# Mutating an antibody Fv against a GRF-type zinc finger

The target is a GRF-type zinc finger from the plant tribe Anthemideae, possibly one domain of a larger protein. The binder is an antibody Fv with heavy and light chains.

Target sequence: MVVCACGRTAIIRTSWSNYNPGRRFYSCPITGSDCPFIDWFDPPMCQRAVAIIPGLLRGRNNLEHQLREMEQERARIRRRMM

Starting Fv: VH: QVQLVQSGAEVKKPGSSVKVSCKASGGTIEDLTISWVRQAPGQGLEWMGWIAPVLDKTNYAQKFQGRVIITADESSNTAYMELNSLKSEDTAVYYCAKKPSYSGRRRGDPPGFAFDIWGQGTMVTVSS VL: DIVLTQTPLSLPVSLGDQASISCRSSQSLVESGGNTFLHWYLQKPGQSPKLLIYKVSNRFSGVPDRFSGSGSGTDFTLKISRVEAEDLGVYFCSQASSRGLYTFGAGTKLELK

Modelled complex:
């Protein structure tokens, strides 16, 4: 069983960074913990995943930004009609 | 397989700052936890702090809190340690070191929080 | 803060001797999960430290079986069953705590008589 330096059982979290997109790792279960990094759960991501996934995340983030701008504009239109 | 190669020796005046680099090869810096450890001439080892890029987190020894900044740059695969407000007692060899990490498959007891790979060391001399 | 006290600070030996180095912690190093993050390093003259033993008694890859670690709680020992010339240098114990802090002992110099 994998444990943190504090002795608690590790939980599994996912990295979404450019260099480890989708790669799972062992984490301290305590939010805001000062425990050191434990270890990776998954082996290194294949080069194809590293090449593709960050771009997909950027695309999704851009669409979310555009949606938020449209919601703000709709709210402006409502205020003007009031 | 990971190697850590540090920047060259530096001579500094008191009150100045130094920034030592630690370039990783055979591995990706984001995958690692990098600690900085120093050794004054004829003295023992003194841990300064670590950075874990995957956690977006640093931790510093209290003695160095407020004077040390540890960073990592994934694009250059390099970790840095900057020590400010230098004094003559900061004269030391500065090492970067990493903890063991997963290299293929995961089962059984983890390797712990030791330092398995060390850089070659960077001598920093602080003198008038 | 956890203080690690090594004894002796200097250990003169002849080649082939047994050697024993002690590391004592100011606090128990047993974490709530039963793990003890106490490690041993060797620094040969002019070199970076090298990991020998991790978690009290586990030999790191490539470390000869003449090295053994033992202990629990606050008292830990590194033993070398038959000292060779390549074993000369300074030995450090080290600990990692749940607060993400690391400390080292002051070192034990293993040297020829």
């Amino acid at each position: 069983m994998v444990v943190c330096a504090c002795g608690r059982t590790a939980i599994i979290r996912t990295s979404w960074s450019n260099y480890n997109p989708g790669r799972r790792f062992y984490s301290c279960p305590i939010t805001g913990s000062d425990c050191p990094f434990i270890d990776w759960f998954d082996p290194p991501m294949c080069q194809r995943a590293v090449a593709i996934i960050p771009g997909l995340l950027r695309g999704r983030n851009n669409l979310e930004h555009q949606l938020r701008e449209m919601e703000q504009e709709r709210a402006r239109i409502r205020r003007r009609m009031m | 397989q990971v190697q850590l190669v540090q920047s060259g020796a530096e001579v500094k005046k008191p009150g100045s700052s130094v920034k030592v680099s630690c370039k990783a090869s055979g591995g990706t810096i984001e995958d690692l936890t990098i600690s900085w450890v120093r050794q004054a001439p004829g003295q023992g080892l003194e841990w300064m702090g670590w950075i874990a890029p995957v956690l977006d987190k640093t931790n510093y020894a209290q003695k160095f809190q407020g004077r040390v900044i540890i960073t990592a740059d994934e694009s250059s695969n390099t970790a840095y340690m900057e020590l400010n407000s230098l004094k003559s007692e900061d004269t030391a060899v500065y090492y970067c070191a990493k903890k063991p990490s997963y290299s293929g498959r995961r089962r059984g007891d983890p390797p712990g929080f030791a330092f398995d790979i060390w850089g070659q060391g960077t001598m920093v001399t602080v003198s008038s | 803060d956890i203080v690690l006290t090594q004894t002796p600070l200097s250990l003169p030996v002849s080649l082939g001797d047994q050697a024993s180095i002690s590391c004592r912690s100011s606090q128990s190093l047993v974490e709530s999960g039963g793990n003890t993050f106490l490690h041993w390093y060797l620094q040969k003259p002019g070199q970076s430290p090298k990991l020998l033993i991790y978690k009290v008694s586990n030999r790191f890859s490539g470390v000869p079986d003449r090295f053994s670690g033992s202990g629990s709680g606050t008292d830990f020992t590194l033993k070398i069953s038959r000292v060779e010339a390549e074993d000369l240098g300074v030995y450090f114990c080290s600990q990692a705590s749940s607060r993400g802090l690391y400390t080292f002992g002051a070192g034990t110099k293993l040297e020829l008589k």

The site consists mostly of loops. It includes target Val3 to Gly7, Ser17 to Asn20 and Ser33 to Pro44, along with the strand residues Arg23 and Phe25. Binder residues are labeled heavy or light, and numbering is sequential along each chain.

All structures and binding effects here are computed predictions, not measurements. Each candidate is built on the baseline, the best design so far, and compared with it.

## Heavy Phe113→Ala / light Ser32→Arg

Heavy Phe113, in CDR-H3, rests against target Cys4, Ala5, Pro36 and Ile38. Light Ser32, in CDR-L1, grazes target Cys6, Gly7 and Arg8. The predicted effect of the pair on binding is unfavorable, and it is discarded. No reliable pose emerges. Losing the ring plausibly leaves a hydrophobic gap, although the arginine may also contribute.

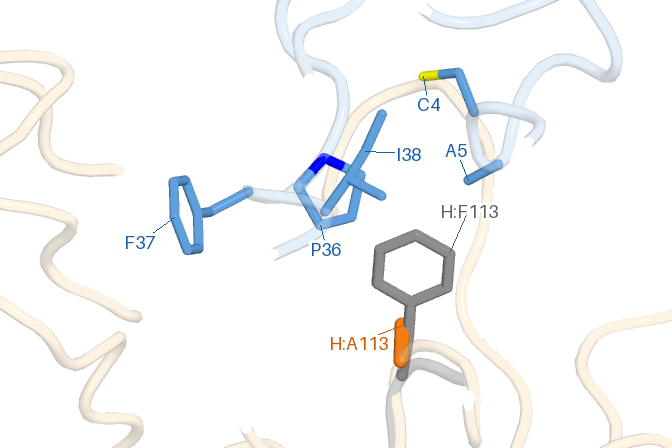
Heavy Phe113→Ala, with the old side chain gray, the new one orange, and target Cys4, Ala5, Pro36, Phe37 and Ile38 blue. Each close-up shows one of several predicted models, with close polar atoms joined by dashes; the description keeps to bonds found in a majority of the models.

## Light Ser97→Leu / light Ser98→Gly

In CDR-L3, light Ser97 brushes target Ala5, and light Ser98 lies against target Cys6. Once both mutations are in the sequence, predicted affinity is about unchanged, so the baseline stays. The leucine still hardly reaches the target. The glycine exchanges the Cys6 contact for a backbone hydrogen bond with Ala5, while heavy Lys57 loses its salt bridge to target Asp34. These changes may offset one another.

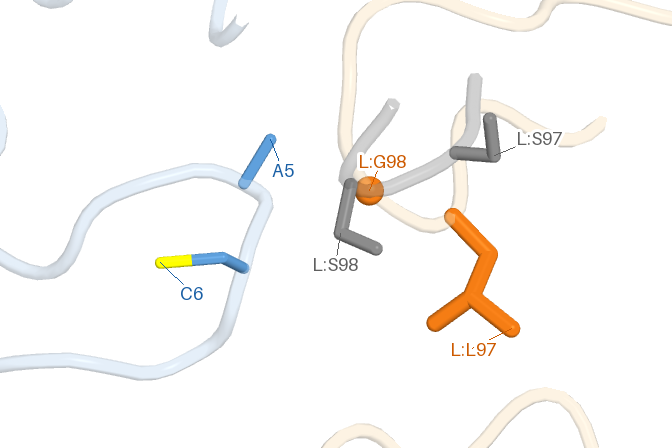
Light Ser97→Leu / light Ser98→Gly beside target Ala5 and Cys6.

## Heavy Asn59→Phe

Heavy Asn59, in CDR-H2, makes marginal contact with target Asp34. If phenylalanine replaces it, binding is expected to stay roughly flat, and the mutation is not kept. The modeled pose is too uncertain to show whether the ring finds a partner.

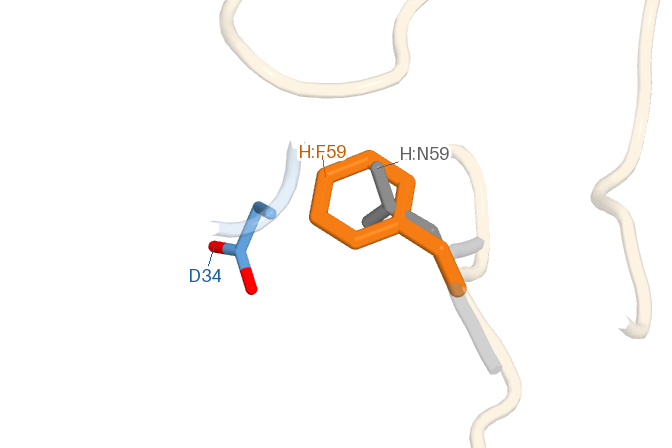
Heavy Asn59→Phe near target Asp34.

## Heavy Tyr102→Ile

Heavy Tyr102, in CDR-H3, forms a backbone hydrogen bond to target Asp39 and leans on Trp40, Asp42 and Pro43. The computed effect of isoleucine is essentially null, and the baseline stands. Its contacts cannot be assigned with confidence, but the result suggests that the aromatic ring is dispensable.

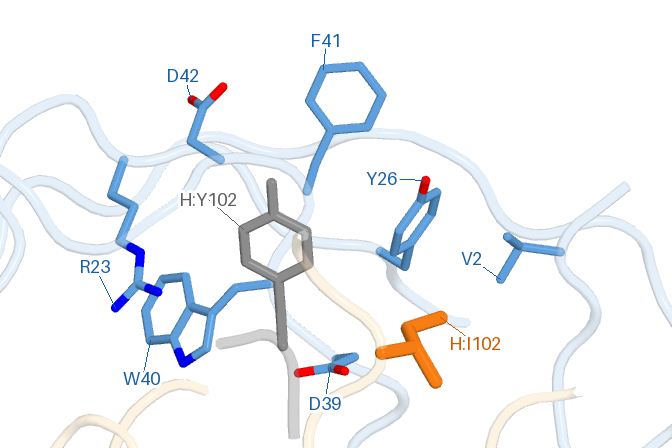
Heavy Tyr102→Ile among target residues including Asp39, Trp40 and Asp42.

## Heavy Thr28→Ser / heavy Arg106→Lys

Heavy Thr28, in CDR-H1, skims target Tyr19, as heavy Arg106, in CDR-H3, does target Phe41. With both mutations present, modeled affinity is much the same, and neither is retained. Neither new residue holds a steady contact, and heavy Tyr102 no longer touches target Asp42. Conservative changes at the rim probably have little to disturb.

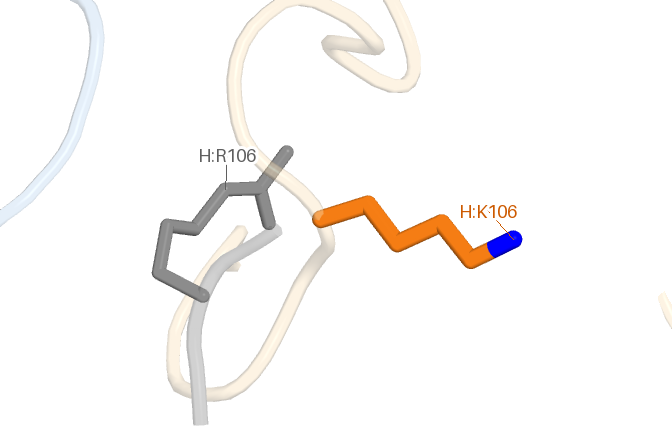
Heavy Arg106→Lys, with the old binder laid onto the new pose and no target residue close enough to draw.

## Heavy Asp31→Tyr

Heavy Asp31, in CDR-H1, makes a hydrogen bond to target Asn20, a salt bridge with Arg23 and a backbone hydrogen bond to Trp40. If tyrosine takes its place, predicted binding goes down, so aspartate stays. There is no dependable pose to inspect, but a neutral ring cannot form the salt bridge and may crowd this polar cluster.

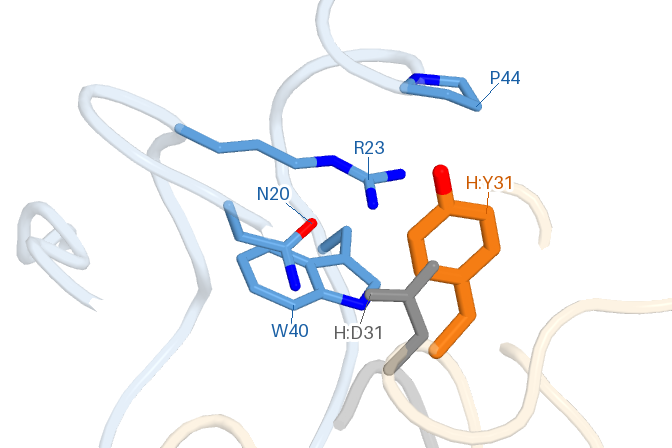
Heavy Asp31→Tyr with target Asn20, Arg23, Trp40 and Pro44.

## Heavy Thr28→Ser

This candidate changes only heavy Thr28, at the edge of target Tyr19. The predicted effect is negligible, and the baseline is unchanged. Serine has no persistent target contact, while heavy Lys57 gains packing against target Asp34. The threonine methyl group appears to matter little.

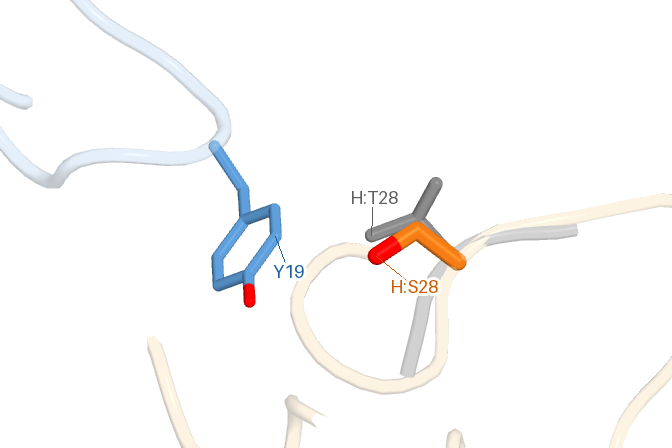
Heavy Thr28→Ser near target Tyr19.

## Light Glu31→Asn

Light Glu31, in CDR-L1, only grazes target Ala5, Cys6 and Gly7. Once asparagine is in the sequence, predicted affinity is higher, and this candidate becomes the baseline. The asparagine hydrogen-bonds to the Ala5 backbone and settles against Cys6 and Gly7, although heavy Lys57 loses its salt bridge to target Asp34. A short, neutral amide likely suits this loop because it can donate a hydrogen bond to exposed backbone, which a carboxylate cannot.

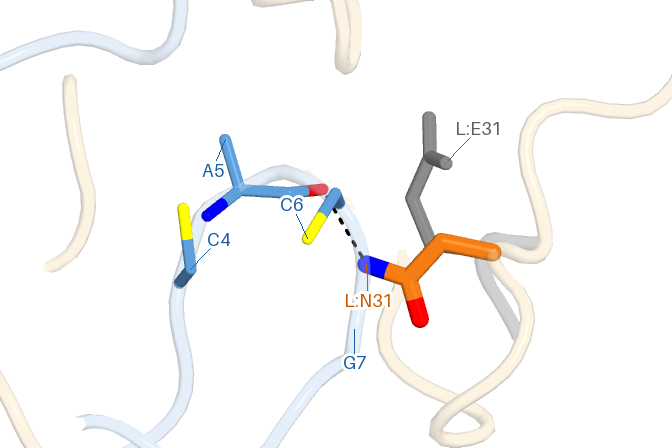
Light Glu31→Asn alongside target Cys4 through Gly7.

## Heavy Thr28→Asn / heavy Lys57→Arg

In this baseline, heavy Thr28 rests on target Tyr19, and heavy Lys57, in CDR-H2, hydrogen-bonds to the backbone of target Ser33. If both mutations are applied, computed binding stays about flat, and they are set aside. Arginine keeps the hydrogen bond and restores the bridge to target Asp34, but asparagine lets go of Tyr19. The effects may cancel, or both may be small.

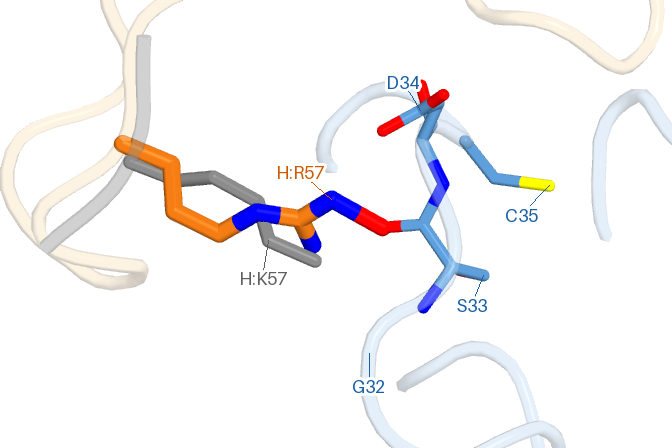
Heavy Lys57→Arg beside target Gly32 through Cys35.

## Heavy Thr33→Ser

Heavy Thr33, in CDR-H1, has only a glancing contact with target Phe37. The predicted effect of serine is favorable, and it joins light Asn31 in the baseline. Serine sits against the Phe37 ring, and the bridge from heavy Lys57 to target Asp34 returns. Removing the branching methyl group may allow a closer fit.

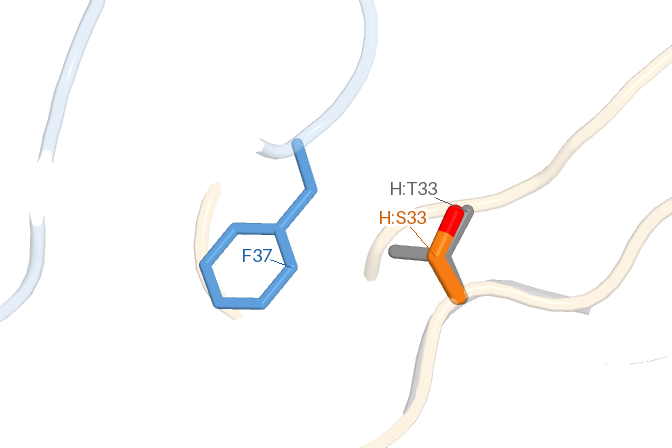
Heavy Thr33→Ser next to target Phe37.

## Heavy Phe113→Asp / light Ser97→Thr

Heavy Phe113 still covers target Cys4, Ala5, Pro36 and Ile38, while light Ser97 brushes Ala5 and Pro36. With both mutations in place, expected affinity is far lower, and the pair is rejected. The complex cannot be modeled confidently. The likely cause is the cost of putting a charge against a nonpolar patch, though this candidate alone cannot separate the two mutations.

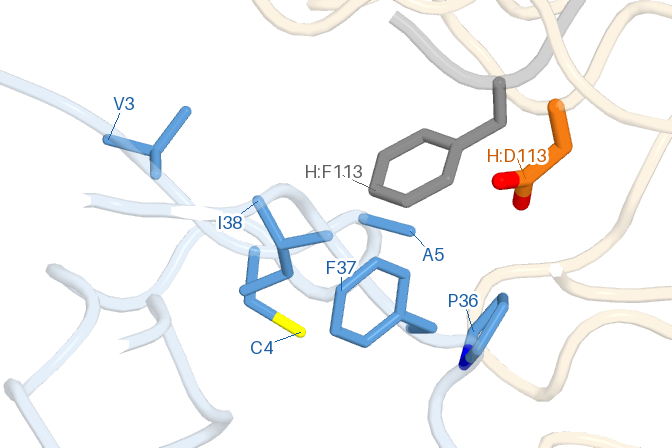
Heavy Phe113→Asp with target Val3 to Ala5 and Pro36 to Ile38.

## Heavy Lys99→Arg / heavy Phe113→Trp

Heavy Lys99, in CDR-H3, lies along target Phe37 and hydrogen-bonds to the Ile38 backbone, beside the patch under heavy Phe113. If both residues are enlarged, predicted binding goes down sharply, and the baseline holds. No trustworthy pose is available. Overcrowding is a reasonable inference, but either mutation could be responsible.

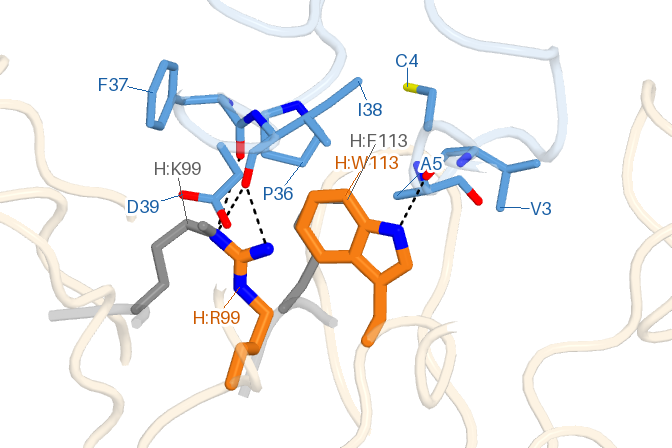
Heavy Lys99→Arg / heavy Phe113→Trp with target Val3 to Ala5 and Pro36 to Asp39.

## Light Ser97→Thr

Light Ser97, in faint contact with target Ala5 and Pro36, now changes alone. The modeled effect is about null, so serine remains. Threonine makes the same slight contacts. This points to heavy Phe113→Asp as the source of the large predicted loss when the two are combined.

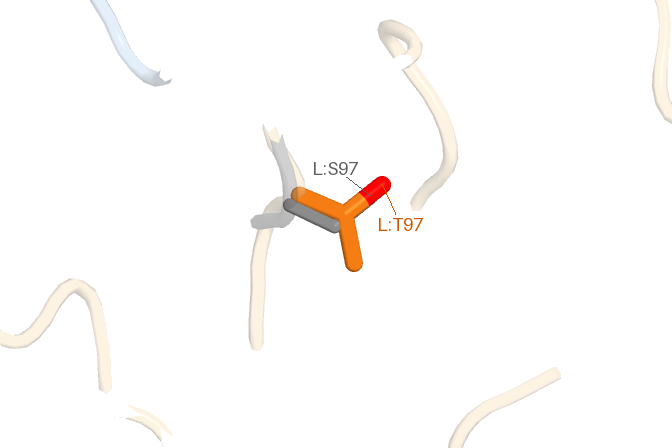
Light Ser97→Thr, with no target residue near enough to draw.

## Heavy Val54→Trp

Heavy Val54, in CDR-H2, nestles among target Phe25, Phe37 and Trp40. Once tryptophan is in the sequence, predicted affinity is lower, and valine is kept. The indole reaches Phe37 and Trp40 but misses Phe25. Heavy Trp50 also loses target Cys35 and heavy Leu55 loses target Phe37, although light Tyr102 gains target Pro36. The added bulk seems to disrupt the neighboring packing.

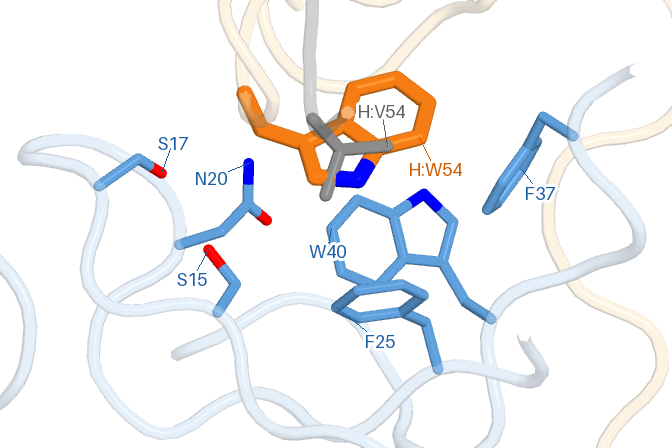
Heavy Val54→Trp among target residues including Phe25, Phe37 and Trp40.

## Heavy Tyr102→Asn / light Ala96→Ile

Heavy Tyr102 has its backbone bond to target Asp39 and contacts with Trp40, Asp42 and Pro43. Light Ala96, in CDR-L3, has no stable target contact. If both mutations are applied, predicted binding goes up greatly, and both enter the baseline.

The isoleucine reaches target Pro36, while the asparagine keeps only the backbone bond. Nearby, heavy Lys99 gains packing against target Ile38, heavy Ser101 a hydrogen bond to target Asp39, and heavy Ser103 a backbone hydrogen bond to target Arg23. The heavy Lys57 salt bridge is lost, as are the contacts of light Gly33 with target Gly7 and light Asn35 with target Val3. Isoleucine may fill a gap while the smaller asparagine lets CDR-H3 resettle, but neither mutation is tested alone.

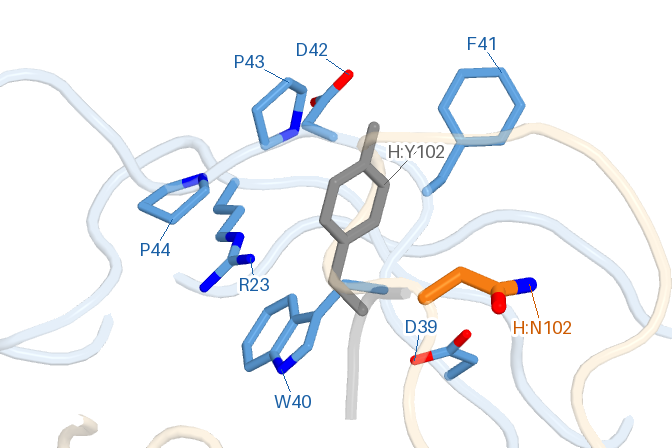
Heavy Tyr102→Asn with target Arg23 and Asp39 through Pro44.

## Heavy Phe113→Ile

Heavy Phe113 continues to span target Cys4, Ala5, Pro36 and Ile38. The computed effect of isoleucine is strongly unfavorable, and it is rejected. It retains Ala5 and Pro36 but loses Cys4 and Ile38. Gains elsewhere, including the heavy Lys57 salt bridge and a backbone bond from heavy Gly104 to target Trp40, do not compensate. Hydrophobicity alone appears insufficient, and the patch probably needs the flat shape and reach of the phenyl ring.

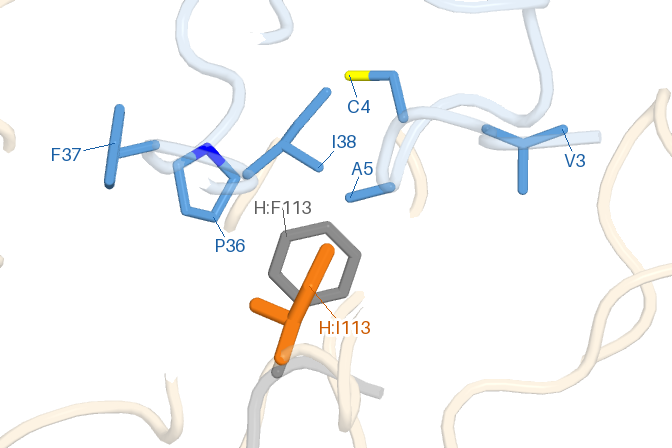
Heavy Phe113→Ile with target Val3 to Ala5 and Pro36 to Ile38.

## Heavy Ser33→Ala

Heavy Ser33 lies against target Phe37. With alanine there, predicted affinity is about unchanged, and serine stays. Alanine preserves the contact, suggesting that small size matters more than the hydroxyl group.

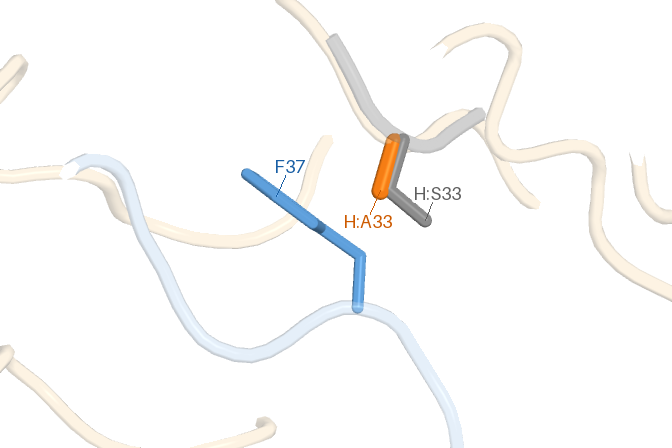
Heavy Ser33→Ala next to target Phe37.

## The resulting design

The best design carries heavy Thr33→Ser / heavy Tyr102→Asn / light Glu31→Asn / light Ala96→Ile. It is predicted to bind far better than the starting Fv, with moderate confidence in the modeled interface.

Final Fv: VH: QVQLVQSGAEVKKPGSSVKVSCKASGGTIEDLSISWVRQAPGQGLEWMGWIAPVLDKTNYAQKFQGRVIITADESSNTAYMELNSLKSEDTAVYYCAKKPSNSGRRRGDPPGFAFDIWGQGTMVTVSS VL: DIVLTQTPLSLPVSLGDQASISCRSSQSLVNSGGNTFLHWYLQKPGQSPKLLIYKVSNRFSGVPDRFSGSGSGTDFTLKISRVEAEDLGVYFCSQISSRGLYTFGAGTKLELK

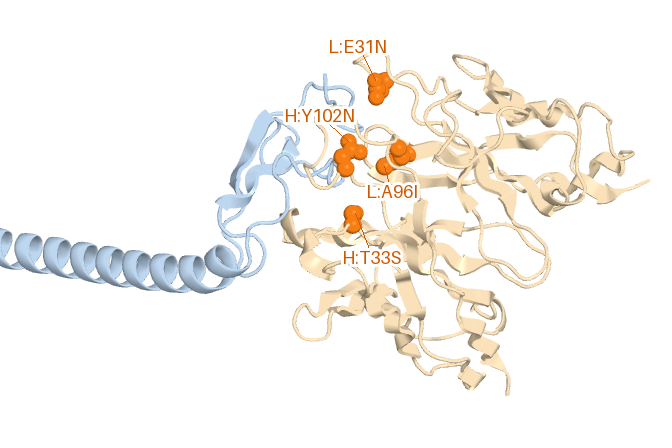
The final complex, with the target pale blue, the binder pale orange and the side chains that differ from the start as orange spheres.

## What this target wants from a binder

The predictions favor a closely fitted hydrophobic center. Phenylalanine at heavy 113 bridges the target loops bearing Ala5 and Pro36. Around target Phe37, the preferred arrangement has serine or alanine at heavy 33, compact valine at heavy 54, and heavy Lys99 reaching the backbone of target Ile38. Isoleucine at light 96, against target Pro36, is favored as a pair with asparagine at heavy 102.

Around that center, the models favor short polar side chains: aspartate at heavy 31 for target Asn20 and Arg23, and asparagine at light 31 for the backbone of target Ala5. The mutations tried at heavy 28, 59 and 106 and light 97 change little, and the salt bridge to target Asp34 does not track predicted binding. The predictions argue against large aromatics at heavy 31 or 54, and against replacing heavy Phe113, since every candidate that does so fares worse.